Shaping a nanobody against a Mesorhizobium DUF6894 protein

Target, a DUF6894 domain-containing protein from an unclassified Mesorhizobium: MALYYFHLDNNGTRFPDDGGTECQDVAAVRYEAISFLAEMTRNALPDGDDHKLVIVVRDGGGDLVFRASILFEVETGRLSAPPH

Starting binder, a nanobody (VHH): QLQLVESGGGLVQAGGSMRLSCAASGSISTGIMGWHRQAPGKQRELVAAIVRKFISYDDSVKGRFTISRDNTKNTVYLQMNSLKVEDTAVYYCARSDGDPVIPNYWGQGTQVTVSS

The two are predicted to dock like this:
Amino acid sequence: MALYYFHLDNNGTRFPDDGGTECQDVAAVRYEAISFLAEMTRNALPDGDDHKLVIVVRDGGGDLVFRASILFEVETGRLSAPPH
Amino acid sequence: QLQLVESGGGLVQAGGSMRLSCAASGSISTGIMGWHRQAPGKQRELVAAIVRKFISYDDSVKGRFTISRDNTKNTVYLQMNSLKVEDTAVYYCARSDGDPVIPNYWGQGTQVTVSS
């Protein structure tokens, strides 16, 4: 068991984790991070067009352990070329 | 129609402690619960937030304030220690479904006054 910090960035607004969570291993870290990201995404989607949520997990030493993101984009109207 | 009612505010000496409570009319287990404050002449600002097991504080209150909740009583708490005159504000309980700085529901507020 070690302490991990699950920091959320919601469309540029930071929600740092000041409490930390004990996890048994990296698989538990991944599960917690993805579950958190999914819950926040479900809650956030009705309020805007473009939305990016990023979760960054660091250990007690500040080292990156896991990072995931969800990007939601809306295109309106008719598109004549691929994006990119 | 979630209703939020704050209590516990009042007058306290600098260095003292105070605990705020926020009673919700419905479940608080799935949303972001937070405390915001508005000092005279300032914008309302997020002070502390809790979602799932995760907790976040504004830098100005870290180590002095503690947010907690009791899902069985639908109640959120803010324990405020080592209070400073700068902490004087109206404190609002809030619920957000997405962005913790943009709540969907607000309480009426409770005044906290810290005297030197």
């Amino acid at each position: 068991m070690a302490l991990y910090y699950f920091h959320l960035d919601n469309n540029g607004t930071r929600f740092p984790d000041d409490g930390g969570t004990e996890c048994q291993d990296v698989a538990a870290v991944r599960y917690e991070a993805i579950s958190f990201l999914a819950e926040m995404t479900r809650n956030a989607l009705p309020d805007g067009d473009d939305h990016k949520l990023v979760i960054v997990v660091r250990d007690g030493g500040g080292d990156l352990v896991f990072r995931a993101s969800i990007l939601f984009e809306v295109e309106t109207g008719r598109l004549s070329a691929p994006p990119h | 129609q979630l209703q939020l009612v704050e209590s516990g505010g009042g007058l306290v000496q600098a260095g003292g402690s105070m605990r705020l409570s926020c009673a919700a009319s419905g479940s608080i287990s799935t949303g972001i619960m937070g405390w915001h404050r508005q000092a005279p002449g300032k914008q309302r600002e997020l002070v502390a937030a809790i979602v799932r097991k995760f907790i976040s504080y504004d830098d100005s209150v870290k180590g002095r304030f503690t947010i907690s909740r009791d899902n069985t009583k639908n109640t959120v708490y803010l324990q405020m220690n080592s209070l400073k005159v700068e902490d004087t504000a109206v404190y609002y309980c809030a619920r957000s479904d997405g962005d913790p700085v943009i709540p969907n529901y607000w309480g009426q507020g409770t005044q906290v006054t810290v005297s030197s």

The site on the target combined strand residues Phe6, Leu8 and Phe15 with a helical face bearing Phe36 and Met40. Acids bordered this hydrophobic patch: Glu32 and Glu39 on the helical side, and Asp17 and Asp18 in a loop. The starting nanobody met it mainly through its CDR2 loop, with help from CDR1 and CDR3.

All structures and binding outcomes here were computed, not measured. Numbering is sequential along each chain rather than by an antibody scheme. Every swap was in the binder, and target residues are identified as such.

The first variant was Thr30→His + Val51→Phe + Arg52→Leu + Asp99→Gln. Val51 had rested against target Phe15 and Phe36, and Arg52 had formed salt bridges with target Glu32 and Glu39, while the other two only grazed the surface. The predicted call was reduced binding relative to the start. No reliable pose emerged. Lost charge pairing or crowding at position 51 may have contributed, but neither was isolated.

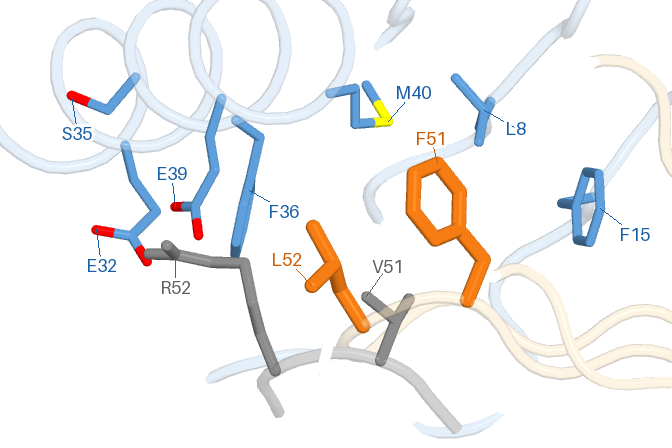
Arg52→Leu and Val51→Phe near target Phe15, Glu32, Phe36 and Glu39, with old side chains gray, new ones orange and target residues blue. These views use one predicted model apiece and draw its polar contacts as dashes; the text counts only contacts that most of the models share.

Phe54→Trp enlarged a CDR2 ring that lay against target Phe6 and Phe36. It was predicted to be neutral for binding and was not kept. The indole added a hydrogen bond to the backbone of target Phe6 and reached target Leu8, Phe15 and Asp17. However, binder Ala49 and Val51 lost their contact with target Phe15, so gains and losses may have cancelled.

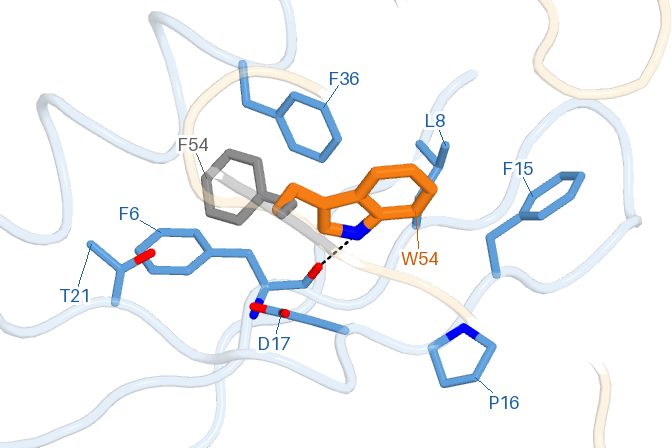
Phe54→Trp among target Phe6, Leu8, Phe15, Asp17 and Phe36.

Thr30→His + Val51→Ser + Lys53→Glu + Ser56→Arg altered, among other things, Val51's aromatic contacts, Lys53's salt bridge to target Glu32 and Ser56's hydrogen bond to the backbone of target Pro16. In the model, it seemed to hurt binding badly. The pose was uncertain, though an acid near target Glu32 was one plausible liability.

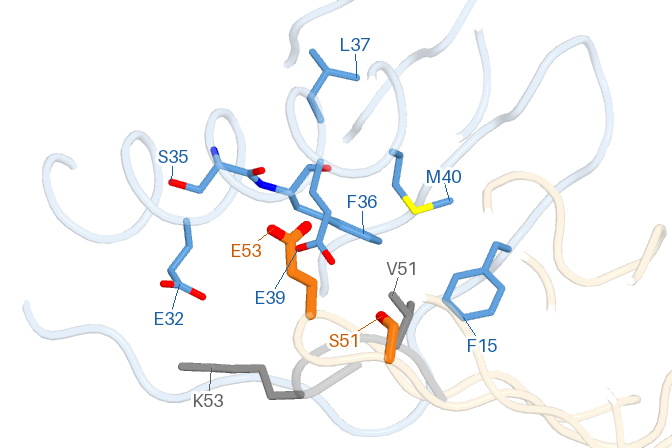
Lys53→Glu and Val51→Ser, laid onto the earlier pose, near target Phe15, Glu32 and Phe36.

Ile28→Val shortened a CDR1 residue with no lasting target contact. Predicted affinity was maintained, and the starting design stood. Valine made no stable contact either, which probably explains the indifference.

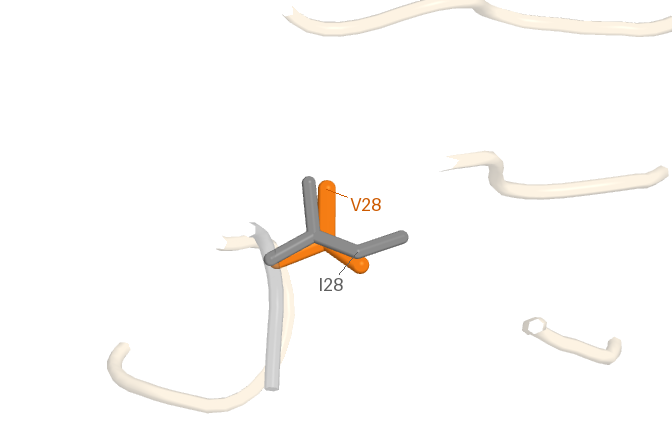
Ile28→Val, with no target residue close enough to draw.

Val101→Thr changed a CDR3 residue that only brushed target Thr13. The modelled interaction was preserved, and the swap was not adopted. Threonine brushed the same residue. Hydrogen bonds from binder residues 55 to 57 to target Pro16 and Asp18 disappeared without evident cost, which the contacts did not explain.

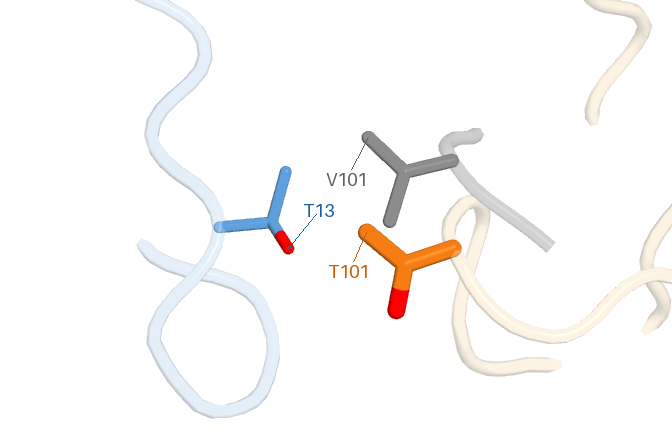
Val101→Thr beside target Thr13.

Ser56→Asp replaced the CDR2 serine that nestled against target Phe15 and Pro16 and bonded to the latter's backbone. The prediction was greatly reduced binding, with no dependable pose. Unlike serine, a charged aspartate cannot donate a side-chain hydrogen bond to a backbone carbonyl, and target Asp18 may also have repelled it.

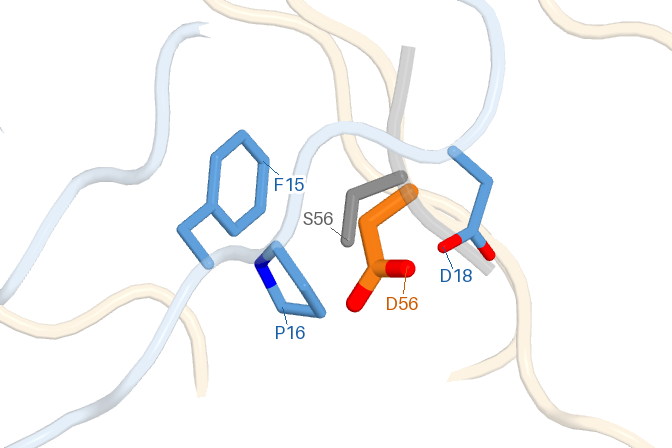
Ser56→Asp beside target Phe15, Pro16 and Asp18.

Lys53→Gln removed the charge from a CDR2 residue that touched target Thr21 and paired with target Glu32. It was predicted to be favorable for binding, and this became the best design so far. Glutamine hydrogen-bonded to the same glutamate. A neutral amide may have kept a useful polar contact while costing less to strip of water than lysine.

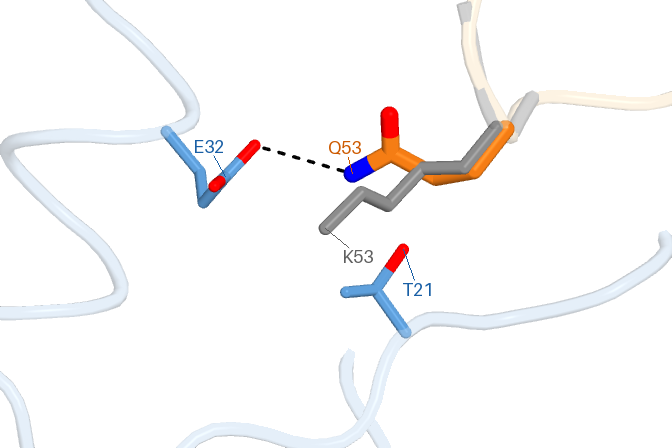
Lys53→Gln with target Thr21 and Glu32.

On that background, Ser56→Arg put a long, positive side chain where serine had met target Phe15 and Pro16. It seemed to hurt predicted binding, and the complex could not be placed with confidence. A charge complementary to the acidic loop apparently could not replace serine's compact fit.

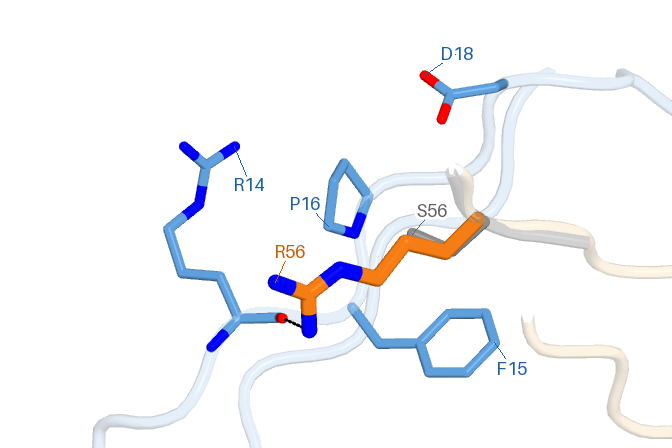
Ser56→Arg near target Arg14, Phe15, Pro16 and Asp18.

Ser56→Glu exchanged the same serine, and its bond to target Pro16, for a longer acid. Computed affinity worsened sharply, again without a trustworthy pose. Together, the three single swaps suggested that this position needed a small, neutral donor and tolerated negative charge least.

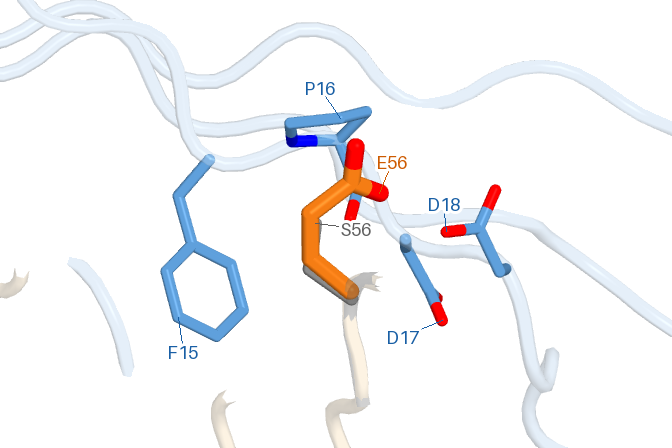
Ser56→Glu, laid onto the earlier pose, near target Phe15, Pro16, Asp17 and Asp18.

Asp97→Tyr changed a CDR3 residue whose backbone hydrogen-bonded to target Asn43. The predicted interaction was weakened. Tyrosine lay against target Asp47 instead, and binder Ile55 and Tyr57 lost their bonds to target Asp18. The ring may have unsettled the fit, although those two bonds had also vanished harmlessly with Val101→Thr.

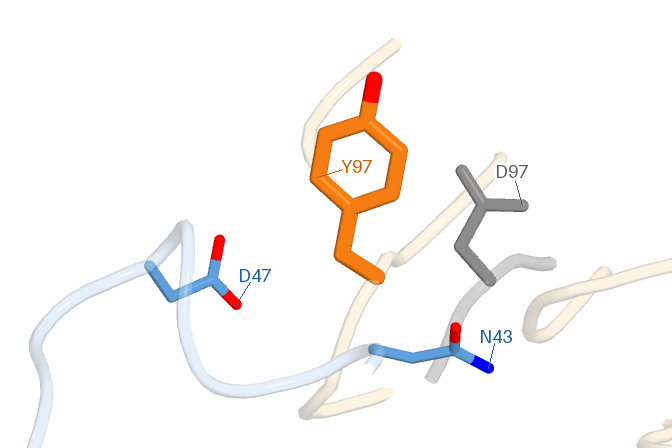
Asp97→Tyr with target Asn43 and Asp47.

Gly98→Ala added a methyl group where the CDR3 backbone bonded to target Asn10. The predicted call was greatly enhanced binding, and Ala98 joined Gln53 in the best design so far. The bond survived, alanine touched target Ala44, and binder Asp99 settled against target Thr13. The methyl probably filled a small gap and may also have stiffened the loop.

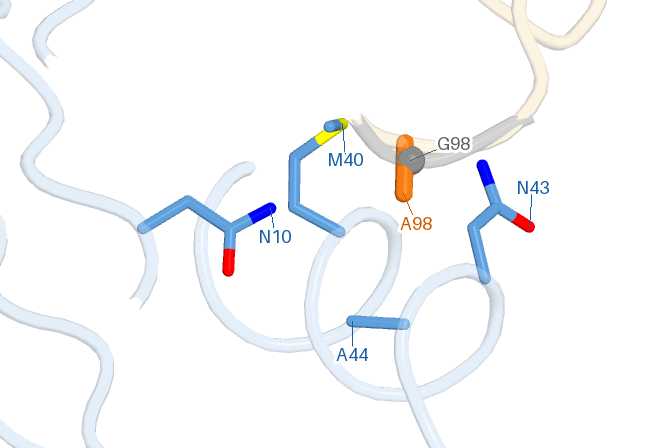
Gly98→Ala among target Asn10, Met40, Asn43 and Ala44.

Phe54→Trp returned on this new background, again replacing a ring that touched target Phe6 and Phe36. This time it was computed to be unfavorable for binding. Tryptophan again bonded to the backbone of target Phe6 and reached target Phe15, which binder Ala49 and Val51 released. Gln53 also lost its bond to target Glu32, perhaps tipping an even trade into a loss.

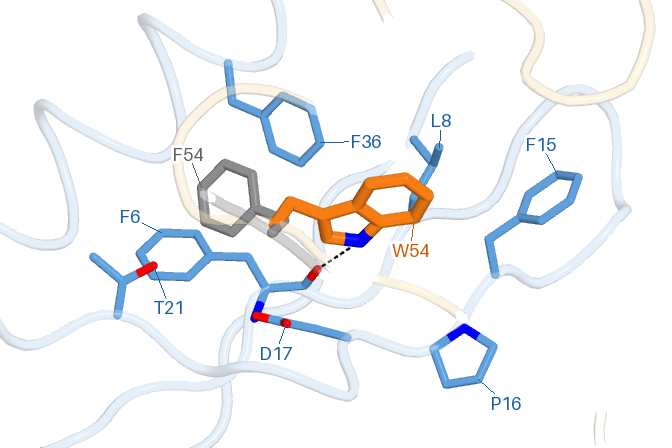
Phe54→Trp with target Phe6, Leu8, Phe15, Asp17 and Phe36.

Gly31→Gln + Ile32→Met + Arg52→Leu + Asp99→Ser spanned all three CDRs. Gly31 had skimmed the helical face, Ile32 had touched target Met40, Arg52 had paired with target Glu32 and Glu39, and Asp99 had met target Thr13. The set seemed to hurt modelled binding severely. No credible pose resulted, so the loss of arginine was only one suspect.

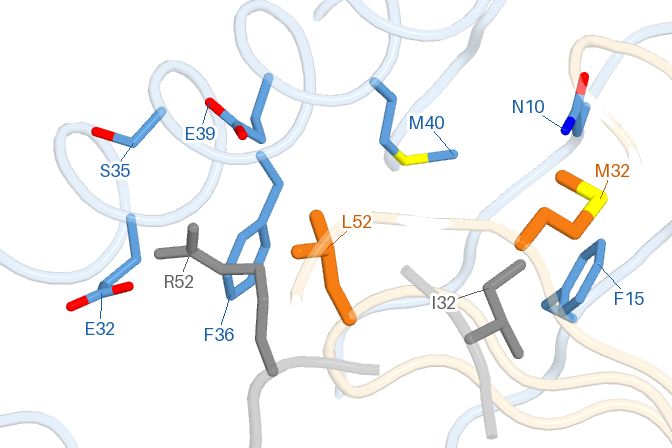
Arg52→Leu and Ile32→Met near target Glu32, Phe36, Glu39 and Met40.

Val51→Arg + Phe54→Trp + Val101→Gly + Ile102→Asn came next. Val51 had contacted target Phe15 and Phe36, Phe54 had contacted target Phe6 and Phe36, and the CDR3 pair had no steady partners. Predicted affinity improved, and all four swaps entered the best design so far.

The pose shifted. Arg51 lay along target Phe36 and formed a salt bridge with target Glu39, while Trp54 spread across the hydrophobic patch and bonded to the backbone of target Phe6. Gly101 hardly reached the target, and Asn102 made no lasting contact. Binder Leu46 met target Phe15, and Gln53 and Ile55 gained bonds to the backbones of target Glu22 and Gly19, respectively. The new arrangement may have accommodated tryptophan better, but no single swap could be credited.

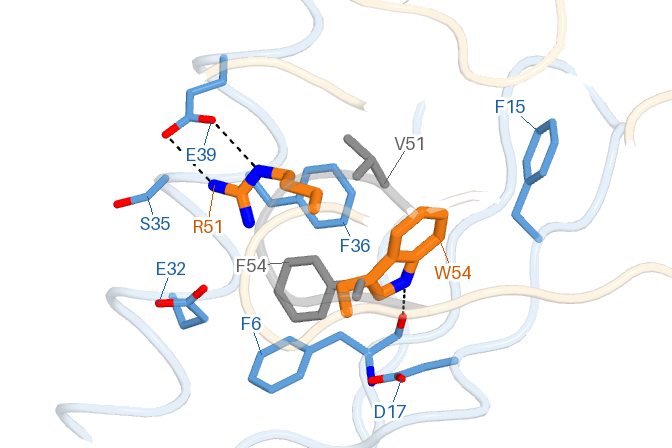
Phe54→Trp and Val51→Arg with target Phe6, Phe15, Phe36 and Glu39.

Ile32→Val trimmed a CDR1 residue that had left target Met40 in the shift. The computed interaction was preserved, and the swap was not retained. Valine also lacked a steady partner, and the contacts rearranged around binder Trp54, Ala98 and Asp99 apparently balanced out.

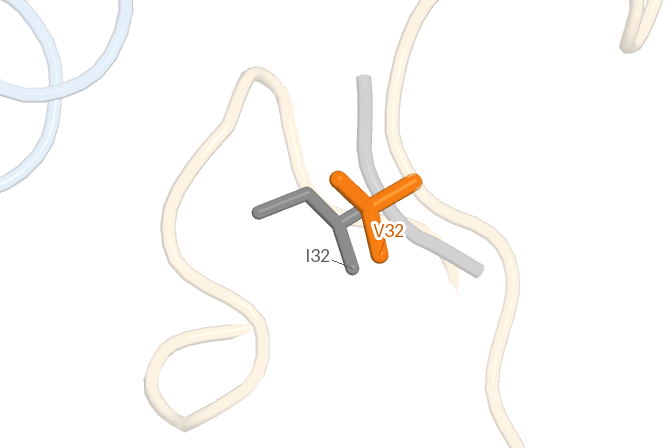
Ile32→Val, with no target residue near enough to show.

Arg52→Asn + Trp54→His + Ile55→Asn + Asp97→Ser replaced a now peripheral arginine, the broadly engaged indole, a backbone partner of target Asp18 and Gly19, and a neighbor of target Asn43. The prediction was much reduced binding. Histidine kept some packing but lacked the backbone bond to target Phe6 and the reach to target Leu8 and Phe15. The smaller ring was a plausible cause, though Gln53 and Ser56 lost hydrogen bonds too.

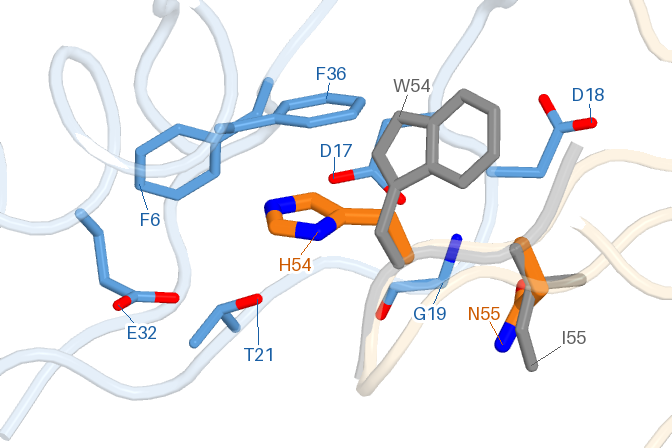
Trp54→His and Ile55→Asn near target Phe6, Asp17, Asp18, Gly19 and Phe36.

Arg51→Leu changed only the residue lying on target Phe36 and paired with target Glu39. It was predicted to be strongly unfavorable for binding. Leucine touched both residues but could form no salt bridge, suggesting that packing alone was insufficient here.

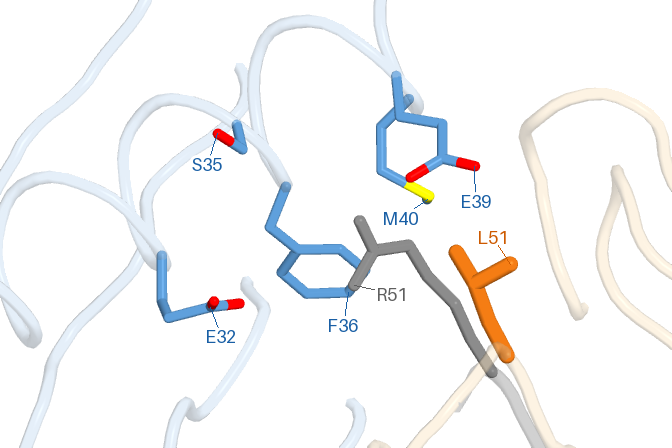
Arg51→Leu near target Phe36 and Glu39.

Ile55→Arg + Ser56→Gly + Tyr57→Arg + Ala98→Arg rewrote the stretch that followed target residues 15 to 19, plus the alanine against target Met40 and Ala44. It seemed to hurt predicted binding greatly. Arg57 and Arg98 formed salt bridges with target Asp18 and Asp47, respectively, but the hydrogen bonds to target Pro16 and Gly19 disappeared, as did alanine's packing. New charge pairs apparently did not compensate for the lost fit.

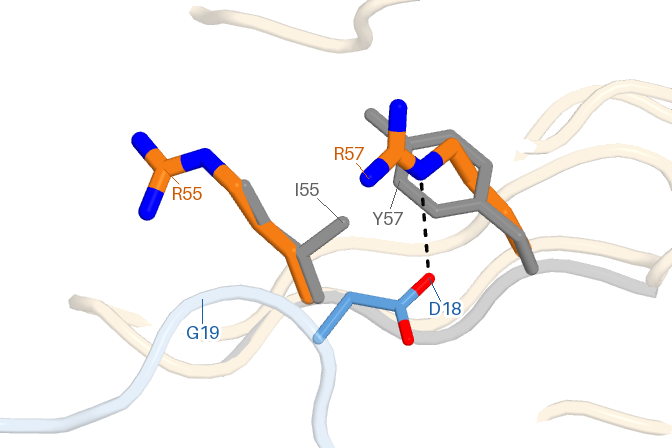
Ile55→Arg and Tyr57→Arg beside target Asp18 and Gly19.

Arg51→Ile put a branched hydrocarbon in place of the arginine that engaged target Phe36 and Glu39. The modelled interaction was greatly weakened. Isoleucine kept only the contact with target Phe36, and binder Gln53, Ser56 and Ala98 also lost contacts. As with leucine, the missing salt bridge was the likely cause.

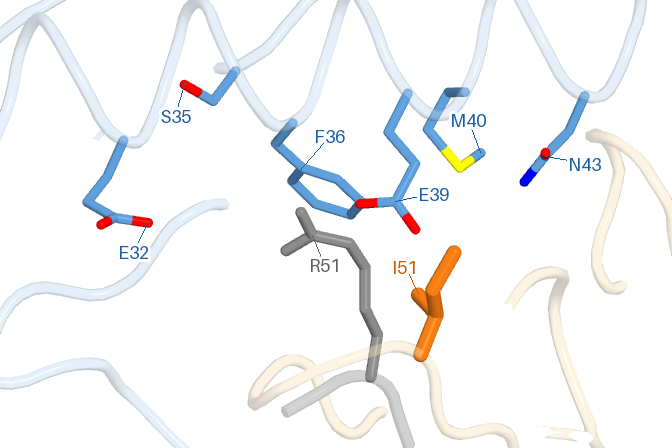
Arg51→Ile near target Phe36, Glu39 and Met40.

The best design overall carried Val51→Arg + Lys53→Gln + Phe54→Trp + Gly98→Ala + Val101→Gly + Ile102→Asn. It was predicted to bind far better than the start, with a confidently modelled interface.

Final sequence: QLQLVESGGGLVQAGGSMRLSCAASGSISTGIMGWHRQAPGKQRELVAAIRRQWISYDDSVKGRFTISRDNTKNTVYLQMNSLKVEDTAVYYCARSDADPGNPNYWGQGTQVTVSS

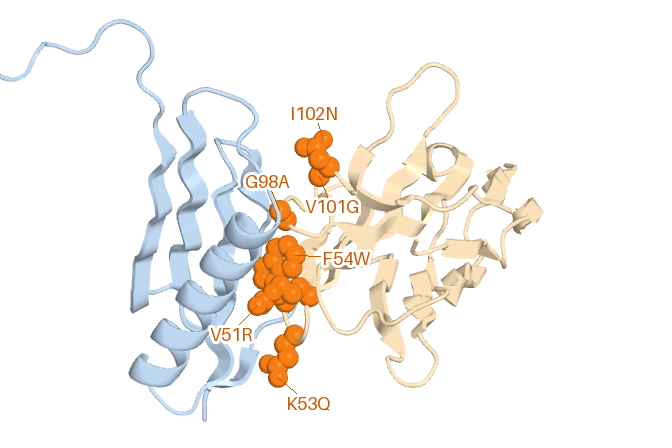
The whole final complex, with the target pale blue, the binder pale orange and side chains that differ from the start as orange spheres.

Against this target, the predictions favored an interface carried by binder residues 51 to 57 and supported by residues 97 to 100, with framework Leu46 on target Phe15 and Lys62 paired with target Asp18. In the final pose, position 51 called for arginine, which could both cover target Phe36 and pair with target Glu39. Position 53 favored a neutral amide, and position 54 a large aromatic ring, although tryptophan came out ahead only alongside other swaps. The backbone at 55 and 57 held the target's acidic loop, while serine at 56 and alanine at 98 supplied small, close-fitting side chains.

The predictions argued against charged residues at 56, especially acids, against leucine or isoleucine in place of Arg51, and against tyrosine at 97. Conservative swaps at 28, 32 and 101 made little difference. Although the site was acidic, they favored positive charge only where it also fitted the local shape.